Side-chain substitutions in a nanobody against a Spirochaetaceae protein

The target was a putative transcriptional regulator from Spirochaetaceae, possibly a single domain of it.

Target sequence: MNERLGTDSPLFLQIKQKIEDMIVSGSLQAGDQVPSSTNLVNFYQVNHLTVLKGMNLLVDEGVIYKKRGVGMFVADDARIRLLQQRREQLSDQFIRPLLREARYLEVSLPELVTMITNCAKEE

Starting nanobody, numbered sequentially along the chain: QVQLQESGGGLVQAGGSLRLSCKASGILSKFDEVTWYRQAPGKERELVALIMRSGAVLTVDSVKGRFTISRDNVQNTVYLEMNNLKPEDTAVYYCNAINGREGASYWGQGTQVTVSS

Every structure and binding outcome here was a prediction, with no experimental measurement behind it.

Were the binder to take on D32G in CDR1 with I98L and G100V in CDR3, the predicted result would be a loss of binding against the starting design, our first incumbent. Val100 gained contact with the target's Gln33 and Val70, while Leu98 remained peripheral. But Gly32, lacking a side chain, gave up most of Asp32's contact with that same glutamine and may have loosened its loop.

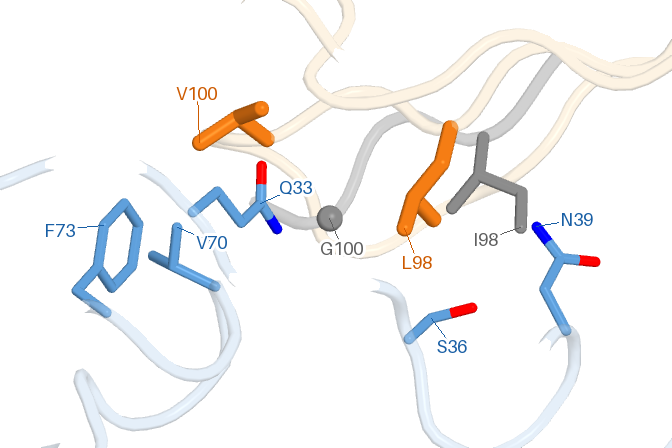
G100V and I98L near the target's Gln33, Ser36 and Val70, with old side chains gray, new ones orange and target residues blue. In every panel, a dashed line is a polar contact in that particular model; the text counts only contacts that most of the models share.

The binder with E33N, S54R and E102Y, one in each CDR, was a weaker predicted hit than the incumbent. Arg54 formed a salt bridge with the target's Asp32, and position 102 stayed out of contact. However, the shorter Asn33 lost Glu33's hydrogen bonds to the target's Ser36 and Asn39. The pose shifted, and the binder's Thr35 and Tyr37 lost their hydrogen bonds too. One salt bridge apparently could not replace that network.

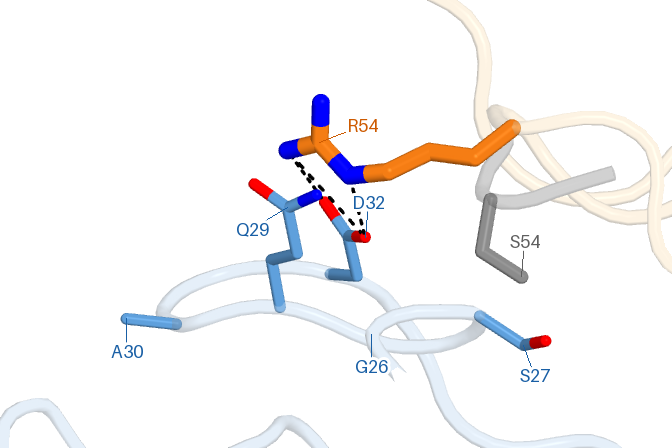
S54R beside the target's Gln29 and Asp32, with the old binder overlaid on the new pose.

S54N and L58S in the binder's CDR2 sent predicted binding far down, leaving no reliable model of the complex. Ser54 had rested against the target's Asp32, and Leu58 against Phe43 on a target helix. A small, polar serine would probably cover that aromatic ring poorly.

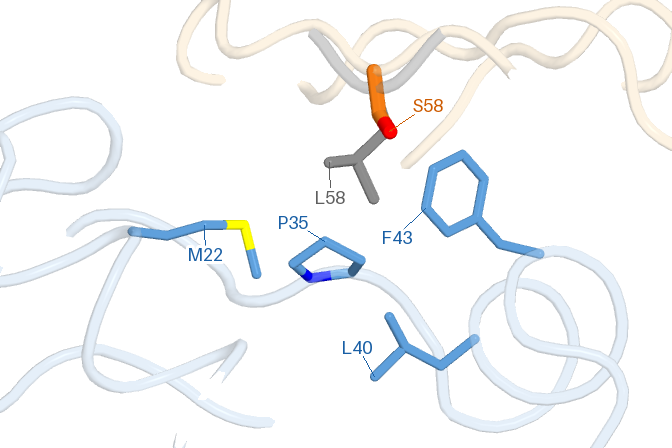
L58S near the target's Met22, Pro35 and Phe43, overlaid on the earlier pose.

For D32N, L58P and I98L, the computed change in binding was a large decrease, with no dependable pose. Asparagine removed a charge beside the target's Gln33, while proline could have both distorted the CDR2 backbone and withdrawn contact from the target's Phe43.

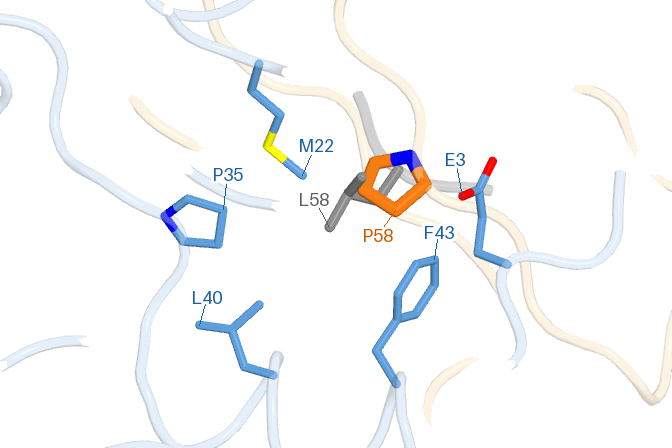
L58P near the target's Pro35, Leu40 and Phe43.

Were the binder to adopt D32N and G100I, we would expect a severe loss of binding. No convincing pose emerged. Gly100 had only brushed the target's Gly69 and Val70, so a branched isoleucine might have constrained CDR3, though the lost charge at binder position 32 could also have mattered.

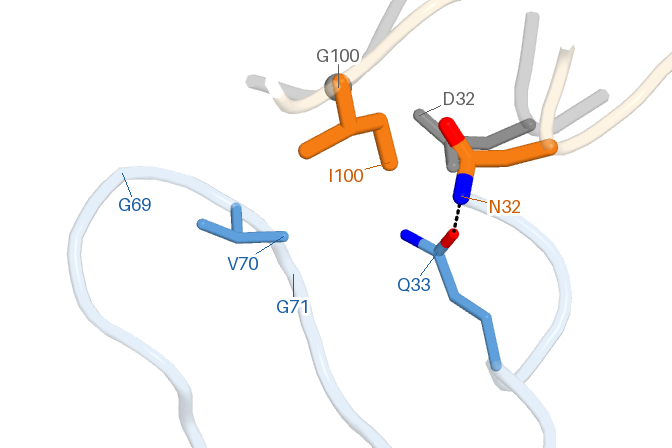
G100I and D32N near the target's Gln33, Gly69 and Val70.

The variant with L50N and M52W in CDR2 was a far weaker predicted hit, and its placement was uncertain. Leu50 had lain against the target's Asn39, and Met52 against Gln33 and Pro35. Asparagine offered less nonpolar surface, and a rigid tryptophan may not have fitted where methionine could bend.

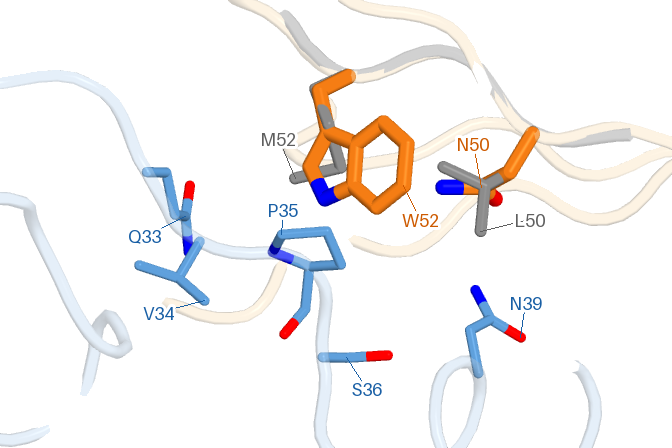
M52W and L50N near the target's Gln33, Pro35 and Asn39, overlaid on the earlier pose.

With E33L and L50Y on the binder, predicted binding fell sharply and no pose was trustworthy. Leucine could not make Glu33's side-chain hydrogen bonds to the target's Ser36 and Asn39, and tyrosine plausibly crowded that same asparagine.

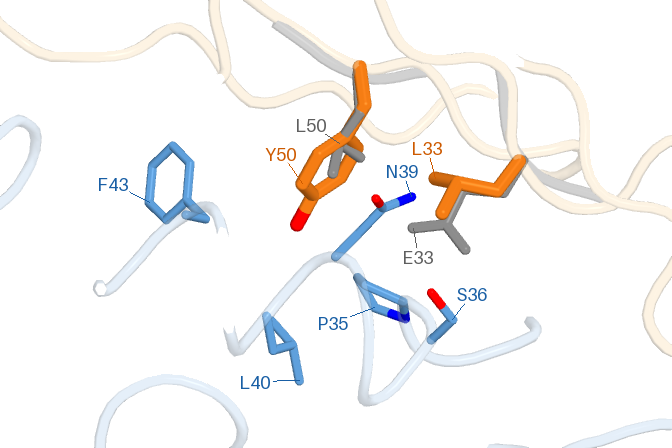
E33L and L50Y near the target's Ser36 and Asn39, overlaid on the earlier pose.

The modelled effect of A56F, L58F and T59S, all in CDR2, was a steep decrease in binding, without a credible complex. Ala56 had touched the target's Ser27 and Leu28, while Thr59 had only skimmed Phe43. Two new aromatic rings may have been too bulky here, however hydrophobic they were.

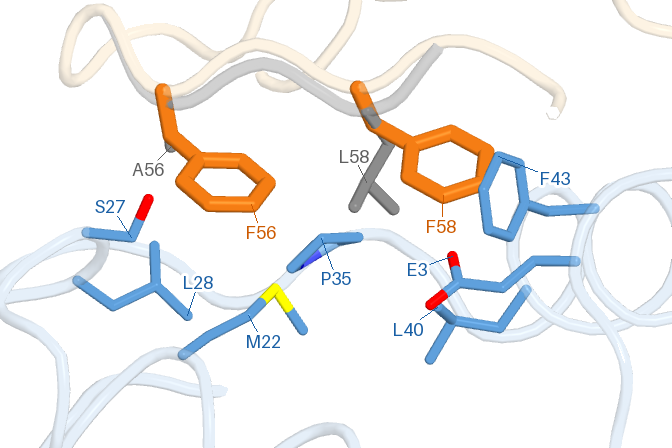
L58F and A56F near the target's Ser27, Leu28 and Phe43, overlaid on the earlier pose.

Were the binder given T35L in CDR1 and S54Y in CDR2, the predicted result would be a heavy loss of binding. The pose could not be settled. Leucine removed the hydroxyl with which Thr35 could bond to the target's Asn39, and tyrosine demanded much more room beside the target's Asp32.

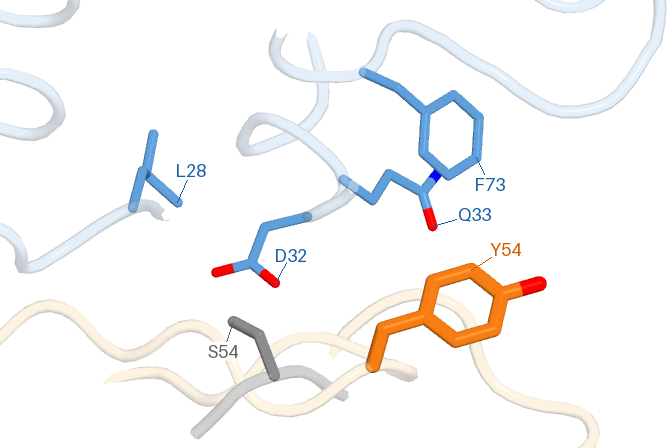
S54Y near the target's Leu28, Asp32 and Gln33.

The binder carrying L50N and L58A was a much weaker predicted hit, again with no reliable placement. Both substitutions trimmed nonpolar surface from leucines, presumably uncovering the target's Asn39 and Phe43 along the helix.

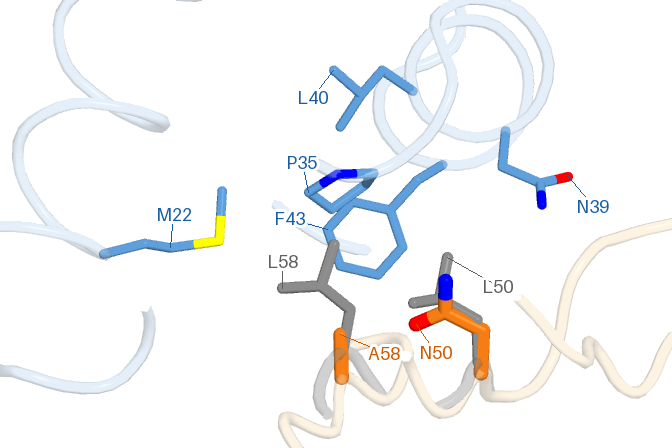
L58A and L50N near the target's Asn39 and Phe43, overlaid on the earlier pose.

M52I, L58F and T59N on the binder put computed binding well below the incumbent's, with the docking unresolved. Positions 52 and 58 stayed hydrophobic but changed shape, suggesting that the surface around the target's Pro35 and Phe43 needed a particular fit. Asn59 could also have contributed.

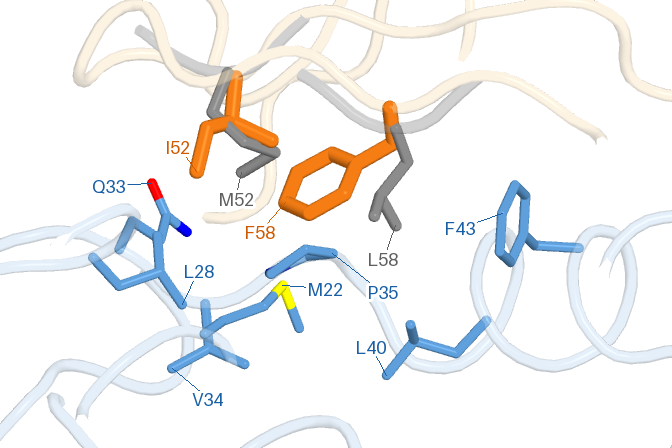
L58F and M52I near the target's Gln33, Pro35 and Phe43, overlaid on the earlier pose.

For L58M and T59I in CDR2 with R101G in CDR3, the predicted change in binding was an increase. Where Leu58 had engaged only the target's Phe43, the flexible, unbranched Met58 also reached Met22, Pro35, Leu40 and Tyr44, a largely hydrophobic patch. Ile59 stayed marginal. Gly101 made a backbone hydrogen bond with the target's Val70, which arginine had only grazed. Either gain could have helped, and all three substitutions passed into the new incumbent.

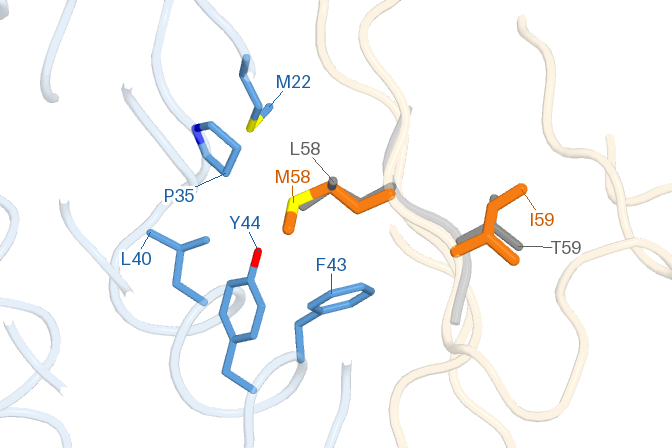
L58M and T59I near the target's Met22, Pro35, Leu40, Phe43 and Tyr44.

Were this incumbent to take on L50K, S54H and G100V, a large loss of binding would be expected. No firm pose was found. Lysine put a charge where Leu50 had covered the target's Asn39, a potentially costly burial, while the other two added bulk near the target's Asp32 and Val70.

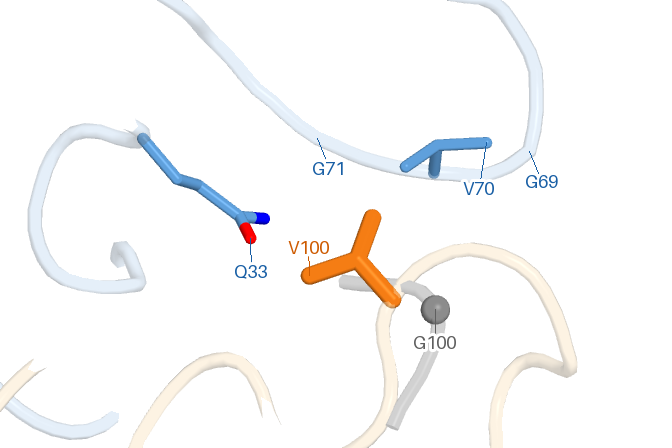
G100V near the target's Gln33 and Val70, overlaid on the earlier pose.

The binder with A56L and G100F was predicted to be a comparable hit to the incumbent. Leu56 added the target's Met1 and Pro35 to alanine's contacts, and Phe100 settled against Gln33, Ser36 and Val70. Meanwhile the binder's Glu33 lost contact with Pro35. The extra packing brought no clear benefit, and neither substitution was kept.

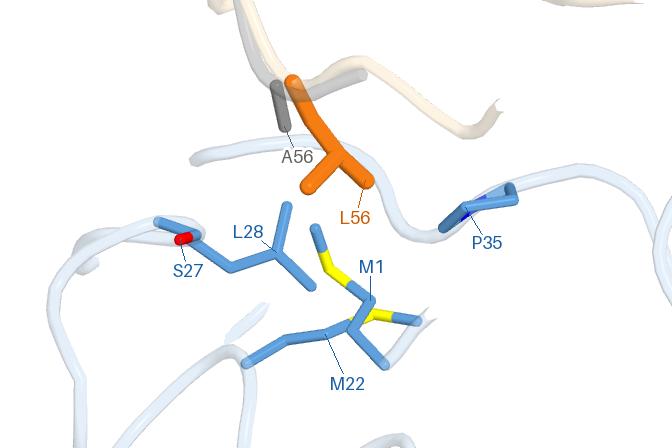
A56L near the target's Met1, Ser27, Leu28 and Pro35.

T35Q, S54R and M58L on the binder took predicted binding far down, with no believable pose. Returning to leucine presumably surrendered methionine's reach across the hydrophobic patch. Yet the starting design had docked with leucine, so the longer side chains facing the target's Asn39 and Asp32 were also suspects.

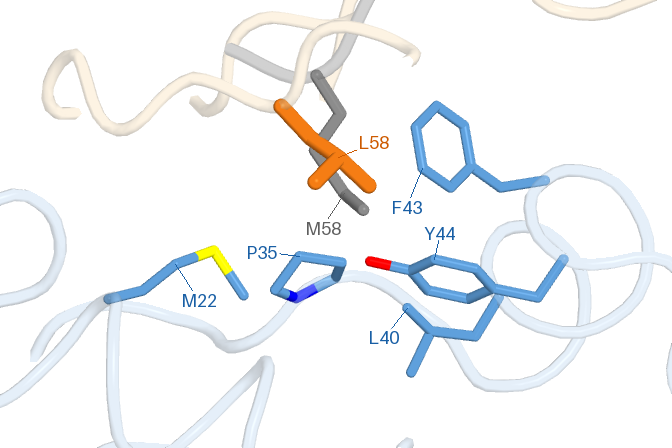
M58L near the target's Met22, Leu40, Phe43 and Tyr44.

The computed effect of F31L in CDR1 and V57I in CDR2 was an increase in binding, and both were carried forward. Neither position held a steady contact with the target before or after, and the binder's Ala56 lost its contact with the target's Ser27. The contacts did not explain this gain.

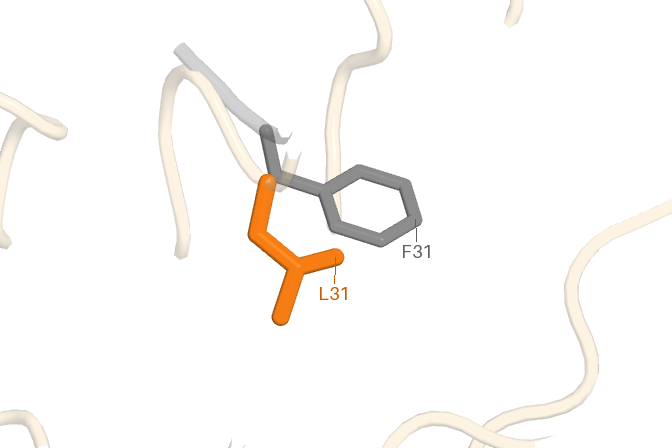
F31L, with no target residue close enough to be drawn.

Were the binder to add D32E, T35S and G100R, the predicted result would be an improvement in binding, so all three were kept. The longer Glu32 pressed against the target's Gln33, which aspartate by then only brushed. Ser35 gave up threonine's hydrogen bond to the target's Asn39, the binder's Leu47 lost contact with that residue too, and Arg100 found no steady partner. Elsewhere, the binder's Gly103 gained a backbone hydrogen bond with the target's Gly69, Ala56 regained the target's Ser27, and the binder's Asp61 no longer sat close to the like-charged target Glu3. These gains perhaps outweighed the losses.

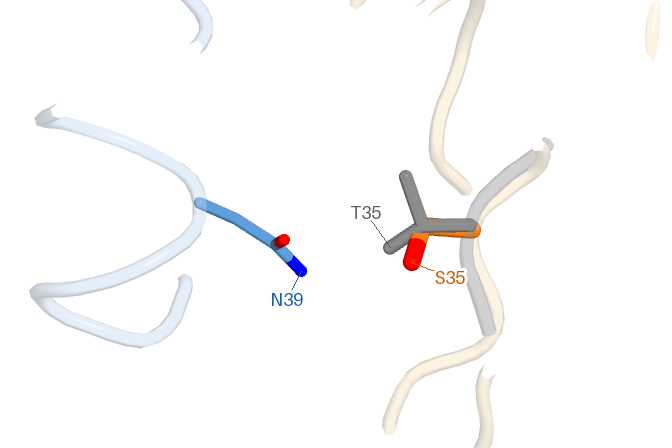
T35S beside the target's Asn39.

That variant was the best overall, predicted to bind far better than the start and with a confidently modelled interface. It carried F31L, D32E, T35S, V57I, L58M, T59I, G100R and R101G.

Final sequence: QVQLQESGGGLVQAGGSLRLSCKASGILSKLEEVSWYRQAPGKERELVALIMRSGAIMIVDSVKGRFTISRDNVQNTVYLEMNNLKPEDTAVYYCNAINRGEGASYWGQGTQVTVSS

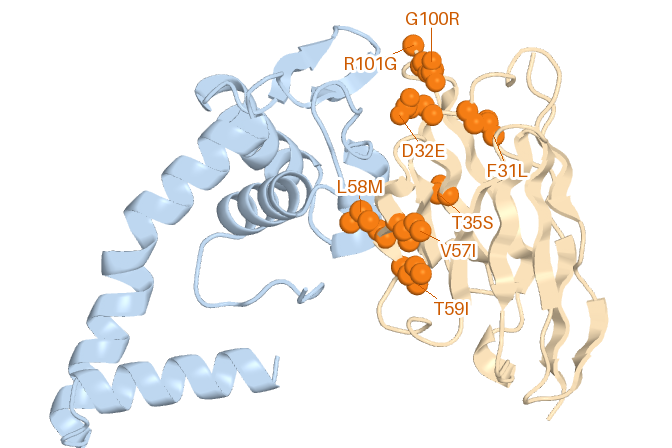
The final complex, with the target pale blue, the binder pale orange and side chains that differ from the start as orange spheres.

So what did this target want? Substitutions always came in groups, so the lessons for single positions remained inferences. The predictions favored a polar network, with the binder's Glu33 hydrogen-bonding to the target's Ser36 and Asn39, and framework Tyr37 to Asn39 and Asn42. Beside it they favored a flexible methionine at binder position 58, against the target's Pro35, Leu40, Phe43 and Tyr44, supported by the binder's nonpolar Leu47, Leu50, Met52 and Val60. At the edges, they favored an acidic binder residue 32 against the target's Gln33, a salt bridge from the binder's Lys64 to the target's Glu3, and CDR3 backbone bonding near the target's Gly69 and Val70.

On the binder, the predictions argued against replacing Glu33, Leu50 or Met52, enlarging Ser54 or residue 35, and putting small residues, proline or phenylalanine at 58. Added bulk alone was no advantage: the favored designs kept the hydrogen bonds of Glu33 and Tyr37 and covered the hydrophobic patch with a side chain that could bend to fit it.